Mutating a nanobody against a LexA family protein

The target is a LexA family protein from Turicibacter sanguinis.

Target sequence: MRTNDEIIDLIIKLKNDKNMSLSELARQTGIAKSALSRYFNKSRQFPLNKANDFAKVLNTTSEYILGFDNTNDSIAKEPTIFNAVSFPQQITVYGKVCAGNGIEAFEDPIDEITNPYHRIKGDMFALQVDGDSMNNVVRSGMYAIIQKQSLVKNGEIAVILIDNEVGMLKRFFQLDNSTVVLKPDSTNSEHKTMIFEGNDINRLKILGRYIGQVSPMENLL

Starting nanobody, numbered sequentially rather than by an antibody scheme: DVQLVESGGGLVQPGGSLRLSCAASGFTIDDYLMGWFRQAPGKEREFIGTIYIKYDLTWYAVSEKGRFTISRDNSKNTLYLQMNSLRPEDTAVYYCARLGGIGLSVSVDYWGQGTLVTVSS

Modelled complex:
């Protein structure tokens, strides 16, 4: 778990990476600018119960802001009931993911959900599925849970960037050292298998592995 | 205990045909990317083609140009390589393999023992 100073330094870094002003951050989080100023100059302690609000605006997770994937000894020395209860289970669902400057950029926040896969180790992100290219596995409108990793096995479903554009969900196949196939898994035959040969493989980046799905609350009616 | 056992190799005249078999045990071939390779004397191992039965995916090296066909017998857990219009340069040891891709790299989980094909008049 991060200290207050580490949390604030990270939030400032993430705000600056998005070219966002303090006033803009205040507006989007719904927190008074004067309160944000006191958090940022470290004259007031960061409000841990607001971590999700900042995560939403900054396209990250409350777990990342609070440092739950950091296993150093400081976590063991600061036991609190609120750390145990609130944070490992929540995830923001985004509409898009891109890559910029080696860091994933998540866009179009849609929802906040409990992550049923929170017990699996590693960083995760969530995307709303748009379209029917994977409808044998996950339908349009469902929330895909993705384990962040740069490697997948043949036949696994991955979030792939082509030319650092918007990430897409496809079955991944490496057929030899010079051939990658990205295959839809759909009842709609208009979705085409994509083949990348030779130097074209360098256009691809794997962002993570699909591990499961969550239904939006409105689809439960 | 995973095993791959090739058979069906032998001597064949140029222009002839041969069907190689790869019997798999310890796993179901439908669930994995499977491949055929060959190695001529003094040369590096050469990719022929792959099949992933579960995903209806078959892919061939460009150099084969439709002479070779990969198939399988649903009842026998056995992969086949049908080779037609054989030439002396097809003389090699032929291997089947179970492939395990990791990101943008190919790995081979298991190799078969190989079967020799000799094409000569």
């Amino acid at each position: 778990m991060r200290t207050n100073d580490e949390i604030i330094d990270l939030i400032i870094k993430l705000k600056n990476d998005k070219n966002m002003s303090l006033s803009e951050l205040a507006r989007q989080t719904g927190i008074a600018k004067s309160a944000l100023s006191r958090y940022f100059n470290k004259s007031r302690q960061f409000p841990l119960n607001k971590a999700n609000d900042f995560a939403k605006v900054l396209n990250t997770t409350s777990e990342y802001i609070l440092g739950f994937d950091n296993t150093n000894d400081s976590i063991a020395k600061e036991p609190t009931i609120f750390n145990a209860v609130s944070f490992p289970q929540q995830i923001t669902v985004y509409g898009k993911v891109c890559a910029g400057n080696g860091i994933e950029a998540f866009e179009d926040p849609i929802d906040e959900i409990t992550n049923p896969y929170h017990r699996i180790k590693g960083d995760m992100f969530a995307l709303q599925v748009d379209g029917d290219s994977m409808n044998n596995v996950v339908r349009s409108g469902m929330y895909a849970i993705i384990q962040k990793q740069s490697l997948v096995k043949n036949g696994e479903i991955a979030v792939i960037l082509i030319d650092n554009e918007v990430g897409m969900l496809k079955r991944f196949f490496q057929l030899d050292n010079s051939t990658v196939v990205l295959k839809p898994d759909s009842t709609n035959s208009e979705h085409k298998t994509m083949i990348f040969e030779g130097n074209d493989i360098n256009r691809l980046k794997i962002l993570g592995r699909y591990i499961g799905q969550v239904s939006p609350m409105e689809n439960l009616l | 205990d995973v095993q791959l056992v090739e058979s069906g190799g032998g001597l064949v005249q140029p222009g002839g045909s041969l069907r190689l078999s790869c019997a798999a045990s310890g796993f179901t071939i439908d669930d994995y990317l499977m491949g055929w390779f060959r190695q001529a004397p003094g040369k590096e191992r050469e990719f022929i083609g792959t099949i992933y039965i579960k995903y209806d995916l078959t892919w061939y090296a460009v150099s084969e140009k439709g002479r070779f066909t990969i198939s399988r017998d649903n009842s026998k857990n056995t992969l086949y390589l049908q080779m037609n219009s054989l030439r002396p340069e097809d003389t090699a040891v032929y291997y089947c393999a179970r492939l395990g891709g990791i990101g943008l790299s190919v790995s081979v989980d298991y190799w078969g023992q190989g079967t020799l094909v000799t094409v000569s008049s």

Nothing here is measured in a lab: the structures and the effects of the mutations are all computer predictions.

The first variant carries Y55W in CDR2, where the binder's Tyr55 lies against target Gly155, Arg171 and Phe173 and hydrogen-bonds to Arg171. The binder bearing Y55W is predicted to engage the target far less tightly than the starting design, which remains the current lead. No reliable bound arrangement emerges. The larger ring, lacking tyrosine's hydroxyl, may fit poorly in this version of the interface.

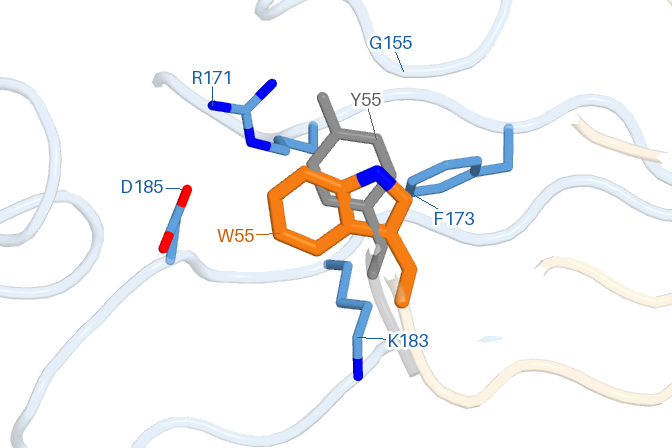
Y55W near target Gly155, Arg171 and Phe173, with the old side chain gray, the new one orange and target residues blue. The close-ups each come from a single predicted structure, whose polar contacts are dashed; the text counts only contacts that most of the models share.

Next, Y52D in CDR2 is paired with I102L in CDR3. Tyr52 rests on target Asn154 and Phe173, and Ile102 on target Leu151. Once both are in the sequence, predicted affinity is much lower, and they are dropped. The binder cannot be placed with confidence. Trading an aromatic ring for a charge beside Phe173 is a plausible cost, but either mutation could be responsible.

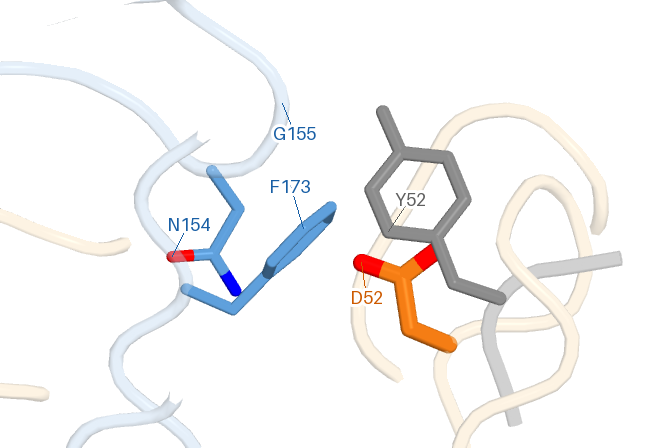
Y52D beside target Asn154, Gly155 and Phe173.

Y55I puts a branched aliphatic side chain in place of the tyrosine that meets target Gly155, Arg171 and Phe173. This variant is expected to associate far less readily than the current lead and is discarded. Its binding geometry is uncertain, but isoleucine probably cannot replace a flat ring lying against arginine and phenylalanine.

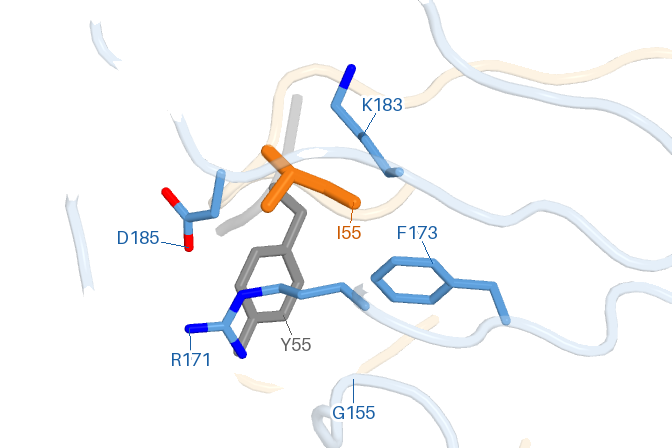
Y55I with target Gly155, Arg171 and Phe173.

L104I alters a CDR3 leucine that touches target Phe172 and Ile201. The modelled binder holds the target less tightly than the current lead does, so leucine stays. There is no dependable structure to inspect. Since the two side chains are similarly hydrophobic, the likely issue is shape: isoleucine branches closer to the backbone.

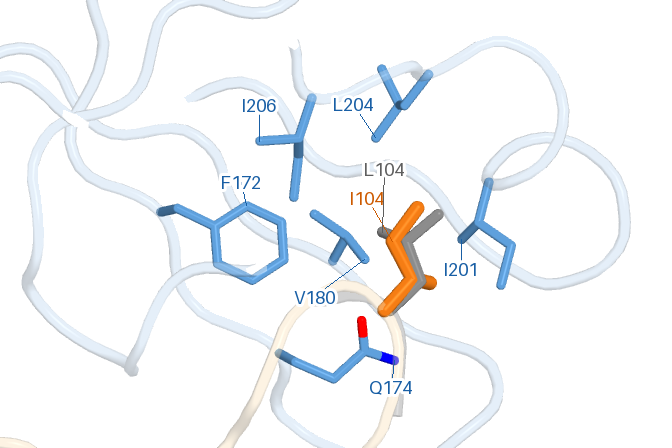
L104I near target Phe172, Gln174 and Ile201.

Another variant combines W59H in CDR2 with G103W in CDR3. Trp59 covers target Leu175, Thr179, Ile195 and Glu197, while Gly103 makes a backbone-to-backbone hydrogen bond with target Val152. With these mutations, computed affinity is higher, and the variant becomes the current lead.

Trp103 keeps the backbone bond and reaches a hydrophobic patch formed by target Phe172, Val180, Ile201, Leu204 and Ile206, while binder Leu104 leaves Phe172. His59 gives up Ile195 and Glu197, retains Leu175 and Thr179, and hydrogen-bonds to target Asp176 and Thr179. Binder Leu57 also gains contact with target Val181, and binder Gly101 bonds to the backbone of target Asn154. Burying a large ring where there was no side chain could explain the gain, although neither mutation is tested alone.

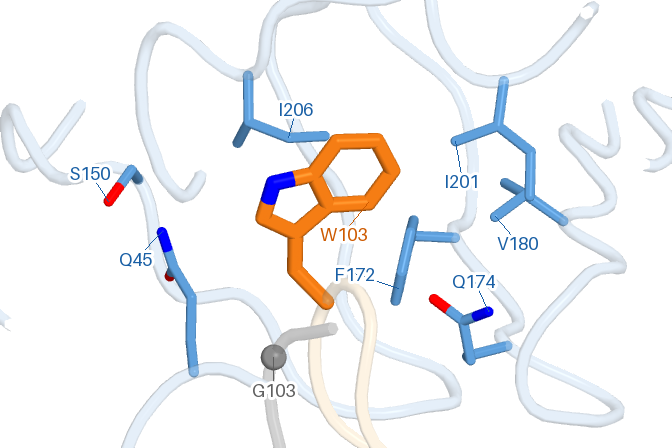
G103W near target Phe172, Val180, Ile201 and Ile206, with the old binder overlaid on the new pose.

L57M changes the CDR2 leucine now sitting on target Phe173 and Val181. The variant is predicted to associate much less readily than the current lead and is set aside. It yields no convincing complex. Compact, branched leucine may suit this strand surface better than the longer, more flexible methionine.

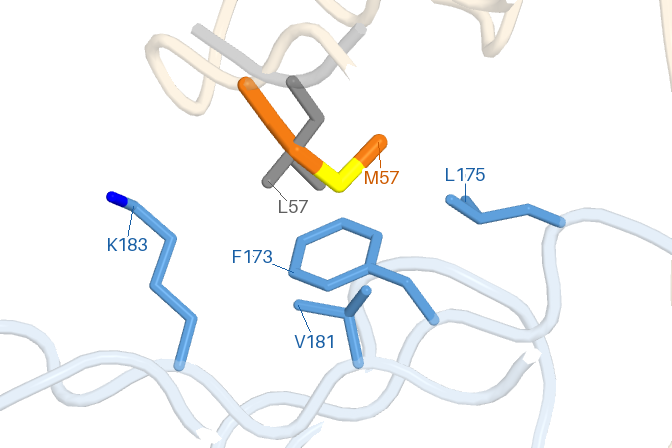
L57M with target Phe173, Leu175, Val181 and Lys183.

L104I is then combined with V106K, also in CDR3. Leu104 now has a backbone hydrogen bond to target Gln174. Val106 contacts target Gln174 and Asp176 and has a backbone hydrogen bond to Asn177. The binder bearing both is expected to engage far less tightly, so the current lead stands. Its placement is unresolved. L104I was unfavorable earlier, so the loss cannot be assigned to the long, charged lysine alone.

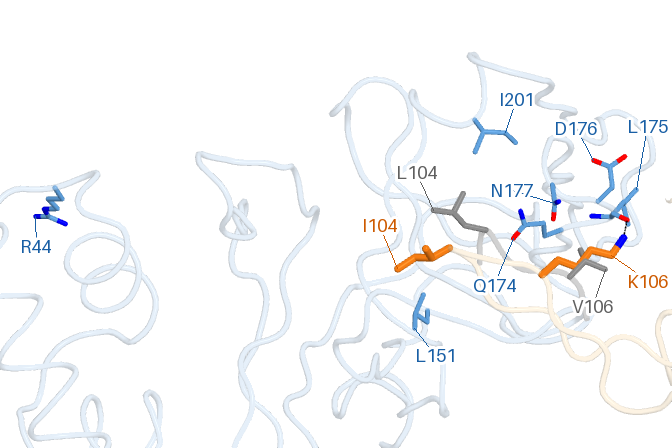
V106K and L104I near target Gln174, Asp176, Asn177 and Ile201.

Y55F removes the hydroxyl from Tyr55, which in the current lead touches target Gly155, Arg171, Phe173 and Lys183. Once it is in the sequence, predicted affinity is about the same, and the current lead is retained. Phe55 touches the same residues. The tyrosine no longer hydrogen-bonds to Arg171 in this background, so the ring appears to matter more than the hydroxyl.

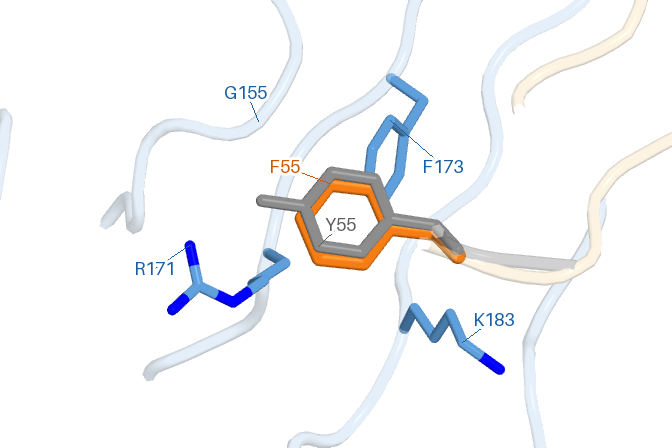
Y55F beside target Gly155, Arg171, Phe173 and Lys183.

G101Y and L104D alter CDR3 residues that make backbone hydrogen bonds, Gly101 with target Asn154 and Leu104 with target Gln174. In the prediction, this variant associates far less readily than the current lead, and neither mutation is kept. No trustworthy complex is obtained. Tyrosine might restrict a loop shape that glycine allows, or aspartate might be costly near the target's hydrophobic patch.

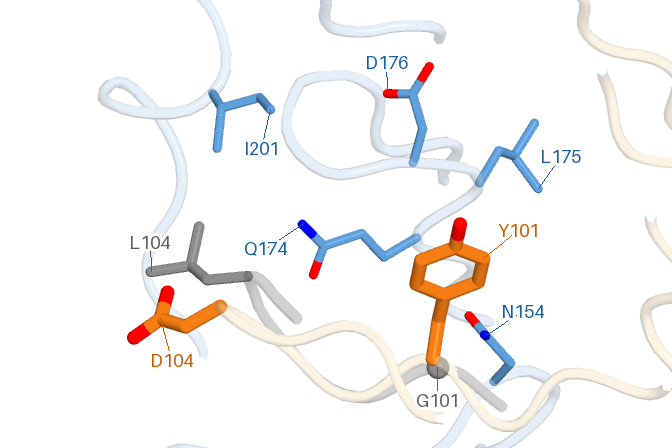
G101Y and L104D with target Asn154, Gln174 and Ile201.

T50W comes together with L104Q. Thr50 in CDR2 only grazes target Leu175, and Leu104 has its backbone bond to target Gln174. The resulting binder is computed to engage much less tightly than the current lead and is dropped. Without a reliable structure, crowding by tryptophan and the loss of leucine are both possible causes. Every variant replacing Leu104 has fared worse, although only L104I was tested alone.

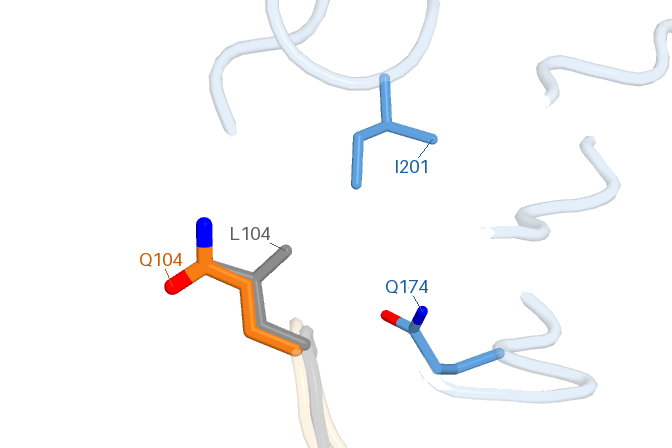
L104Q near target Gln174 and Ile201.

Y52L replaces the CDR2 ring that rests on target Phe173. With leucine there, expected affinity is lower, so tyrosine stays. Leu52 still touches Phe173 and adds target Leu175, while binder Leu57 gains Leu175 and binder Ile102 gains target Val152. These added contacts do not explain the loss, though an aromatic partner may suit Phe173 better.

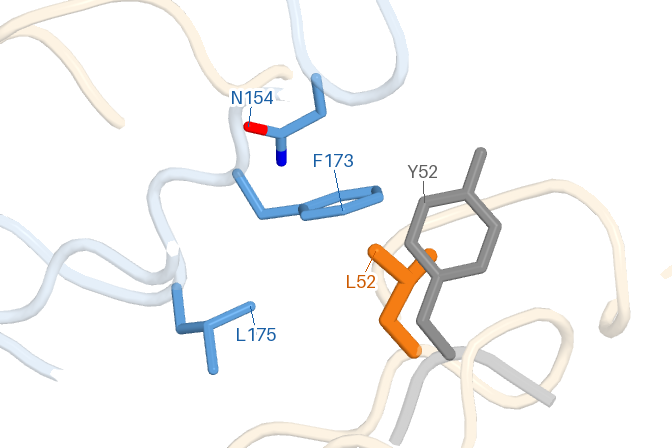
Y52L with target Asn154, Phe173 and Leu175.

I102G removes the CDR3 side chain that leans on target Leu151. The variant is predicted to associate more readily than the current lead and takes its place. Gly102 only brushes target Val152, Lys153, Asn154, Phe172 and Gln174, but binder Gly100 gains a backbone hydrogen bond to Asn154. Meanwhile, the binder's framework residue Phe47 leaves target Asp176, and His59 loses its hydrogen bonds to target Asp176 and Thr179. Glycine may let CDR3 settle against the target loop well enough to outweigh those losses.

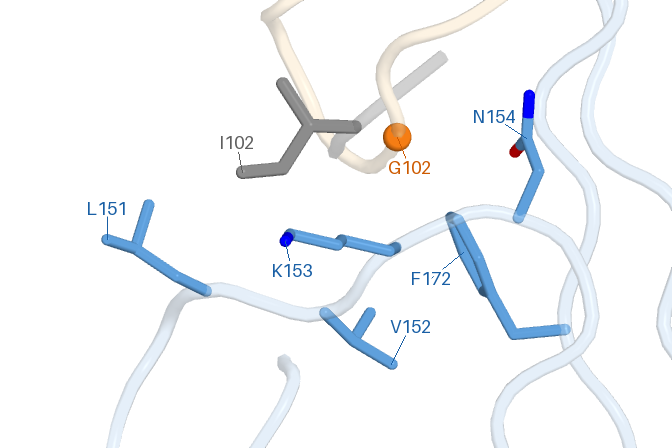
I102G beside target Leu151, Val152, Lys153 and Asn154.

G102D puts a charged side chain on that glycine, which skims the target loop from Val152 to Asn154. Once it is present, modelled affinity is lower, and glycine is retained. Asp102 contacts target Leu151 and the binder shifts. Its Phe47 and His59 regain their interactions with target Asp176, and Trp103 picks up target Ile201, but Gly100 and Gly101 lose their backbone bonds to target Asn154. Both isoleucine and aspartate trail glycine here, suggesting that close backbone approach matters more than touching Leu151.

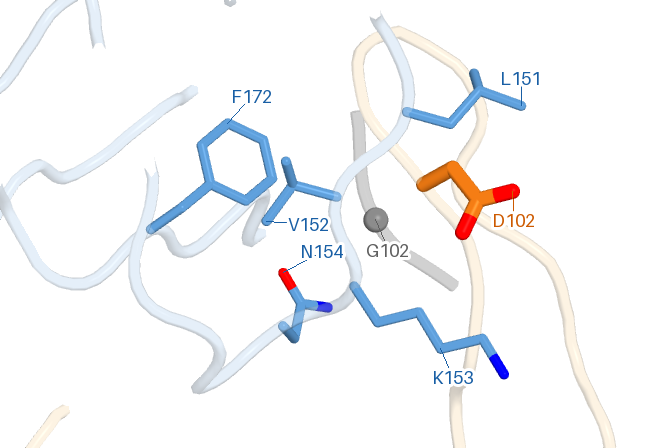
G102D beside target Leu151, Val152, Lys153 and Asn154.

Y55W is now paired with G100E in CDR3. In the current lead, Tyr55 lies on target Arg171 and Phe173, and Gly100 has its backbone bond to target Asn154. The binder bearing both mutations is predicted to engage the target more tightly and becomes the current lead.

Trp55 spans target Gly155, Arg171 and Phe173 and makes a backbone hydrogen bond to Lys183. Glu100 has no lasting contact with the target. Binder Phe47 and His59 recover their interactions with target Asp176, and Leu57 reaches target Leu175. The broader ring may help, yet Y55W alone was strongly unfavorable in the starting design. Its effect seems to depend on the intervening mutations, on Glu100, or on both.

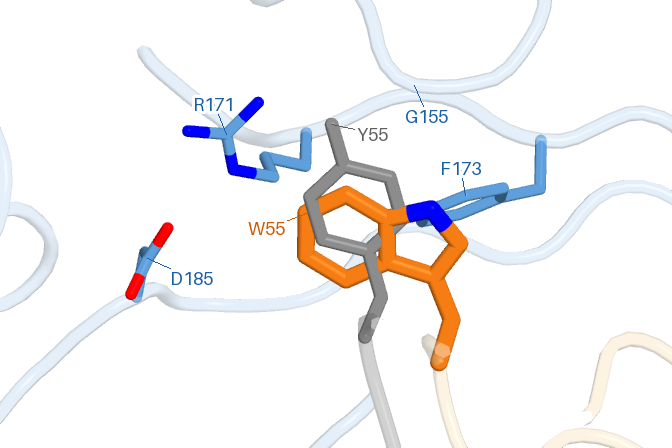
Y55W with target Gly155, Arg171, Phe173 and Asp185.

H59W and W103G restore the starting residues at those positions. His59 touches target Leu175 and Thr179 and hydrogen-bonds to Asp176 and Thr179. Trp103 bonds to the backbone of target Val152 and nestles against Phe172, Val180, Leu204 and Ile206. This variant is expected to associate far less readily than the current lead and is not kept.

Trp59 preserves the histidine's interactions and adds target Ile195 and Glu197, and binder Val106 gains a backbone bond to target Asn177. Gly103 keeps its bond to Val152 but vacates the hydrophobic patch. Losing Trp103 is therefore the likelier cause, though the paired change cannot prove it.

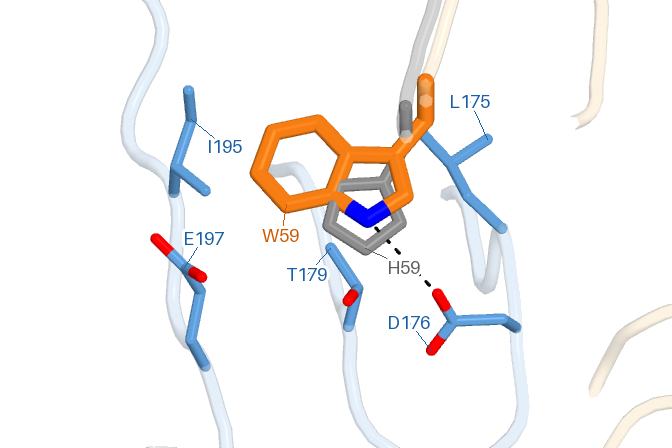
H59W near target Leu175, Asp176, Thr179, Ile195 and Glu197.

The best design overall carries Y55W, W59H, G100E, I102G and G103W. It has a confidently modelled interface and is predicted to bind far better than the starting nanobody.

Final sequence: DVQLVESGGGLVQPGGSLRLSCAASGFTIDDYLMGWFRQAPGKEREFIGTIYIKWDLTHYAVSEKGRFTISRDNSKNTLYLQMNSLRPEDTAVYYCARLEGGWLSVSVDYWGQGTLVTVSS

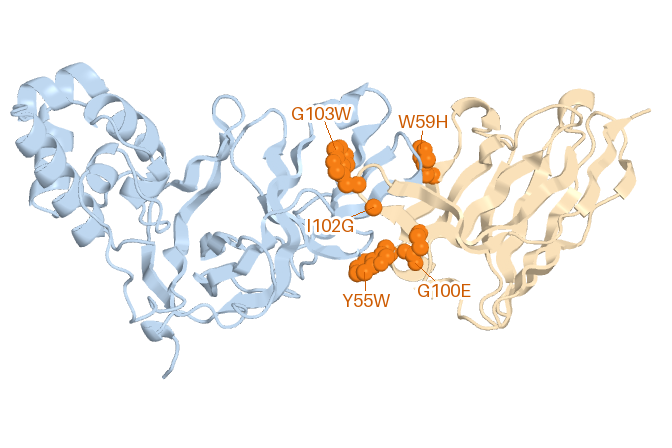
The final complex, with the target pale blue, the binder pale orange and side chains that differ from the start as orange spheres.

Against this target, the predictions favor a CDR3 with a large hydrophobic ring at position 103, reaching target Phe172, Val180, Leu204 and Ile206. They favor glycines at binder positions 101 and 102, probably to allow backbone pairing with target Val152 and Asn154. Binder Leu104 and Val106 are best left beside target Gln174, while position 100 needs no steady contact.

In CDR2, the predictions favor Tyr52 on target Phe173, Leu57 across target Phe173, Leu175 and Val181, and an aromatic ring at 55 against target Arg171, with tryptophan favored only in the later background alongside Glu100. His59 offers hydrogen bonds to target Asp176 and Thr179, though its separate benefit is untested. Binder Leu33 and Phe47, never mutated, complete the interface at target Leu175 and Asp176 respectively.

The predictions disfavor aliphatic replacements for the binder's rings at 52 and 55, methionine at 57, isoleucine or aspartate at 102, and isoleucine at 104. Variants containing Trp50, Asp52, Tyr101, Asp104, Gln104 or Lys106 also fare poorly, but each of those residues is tested only alongside another mutation.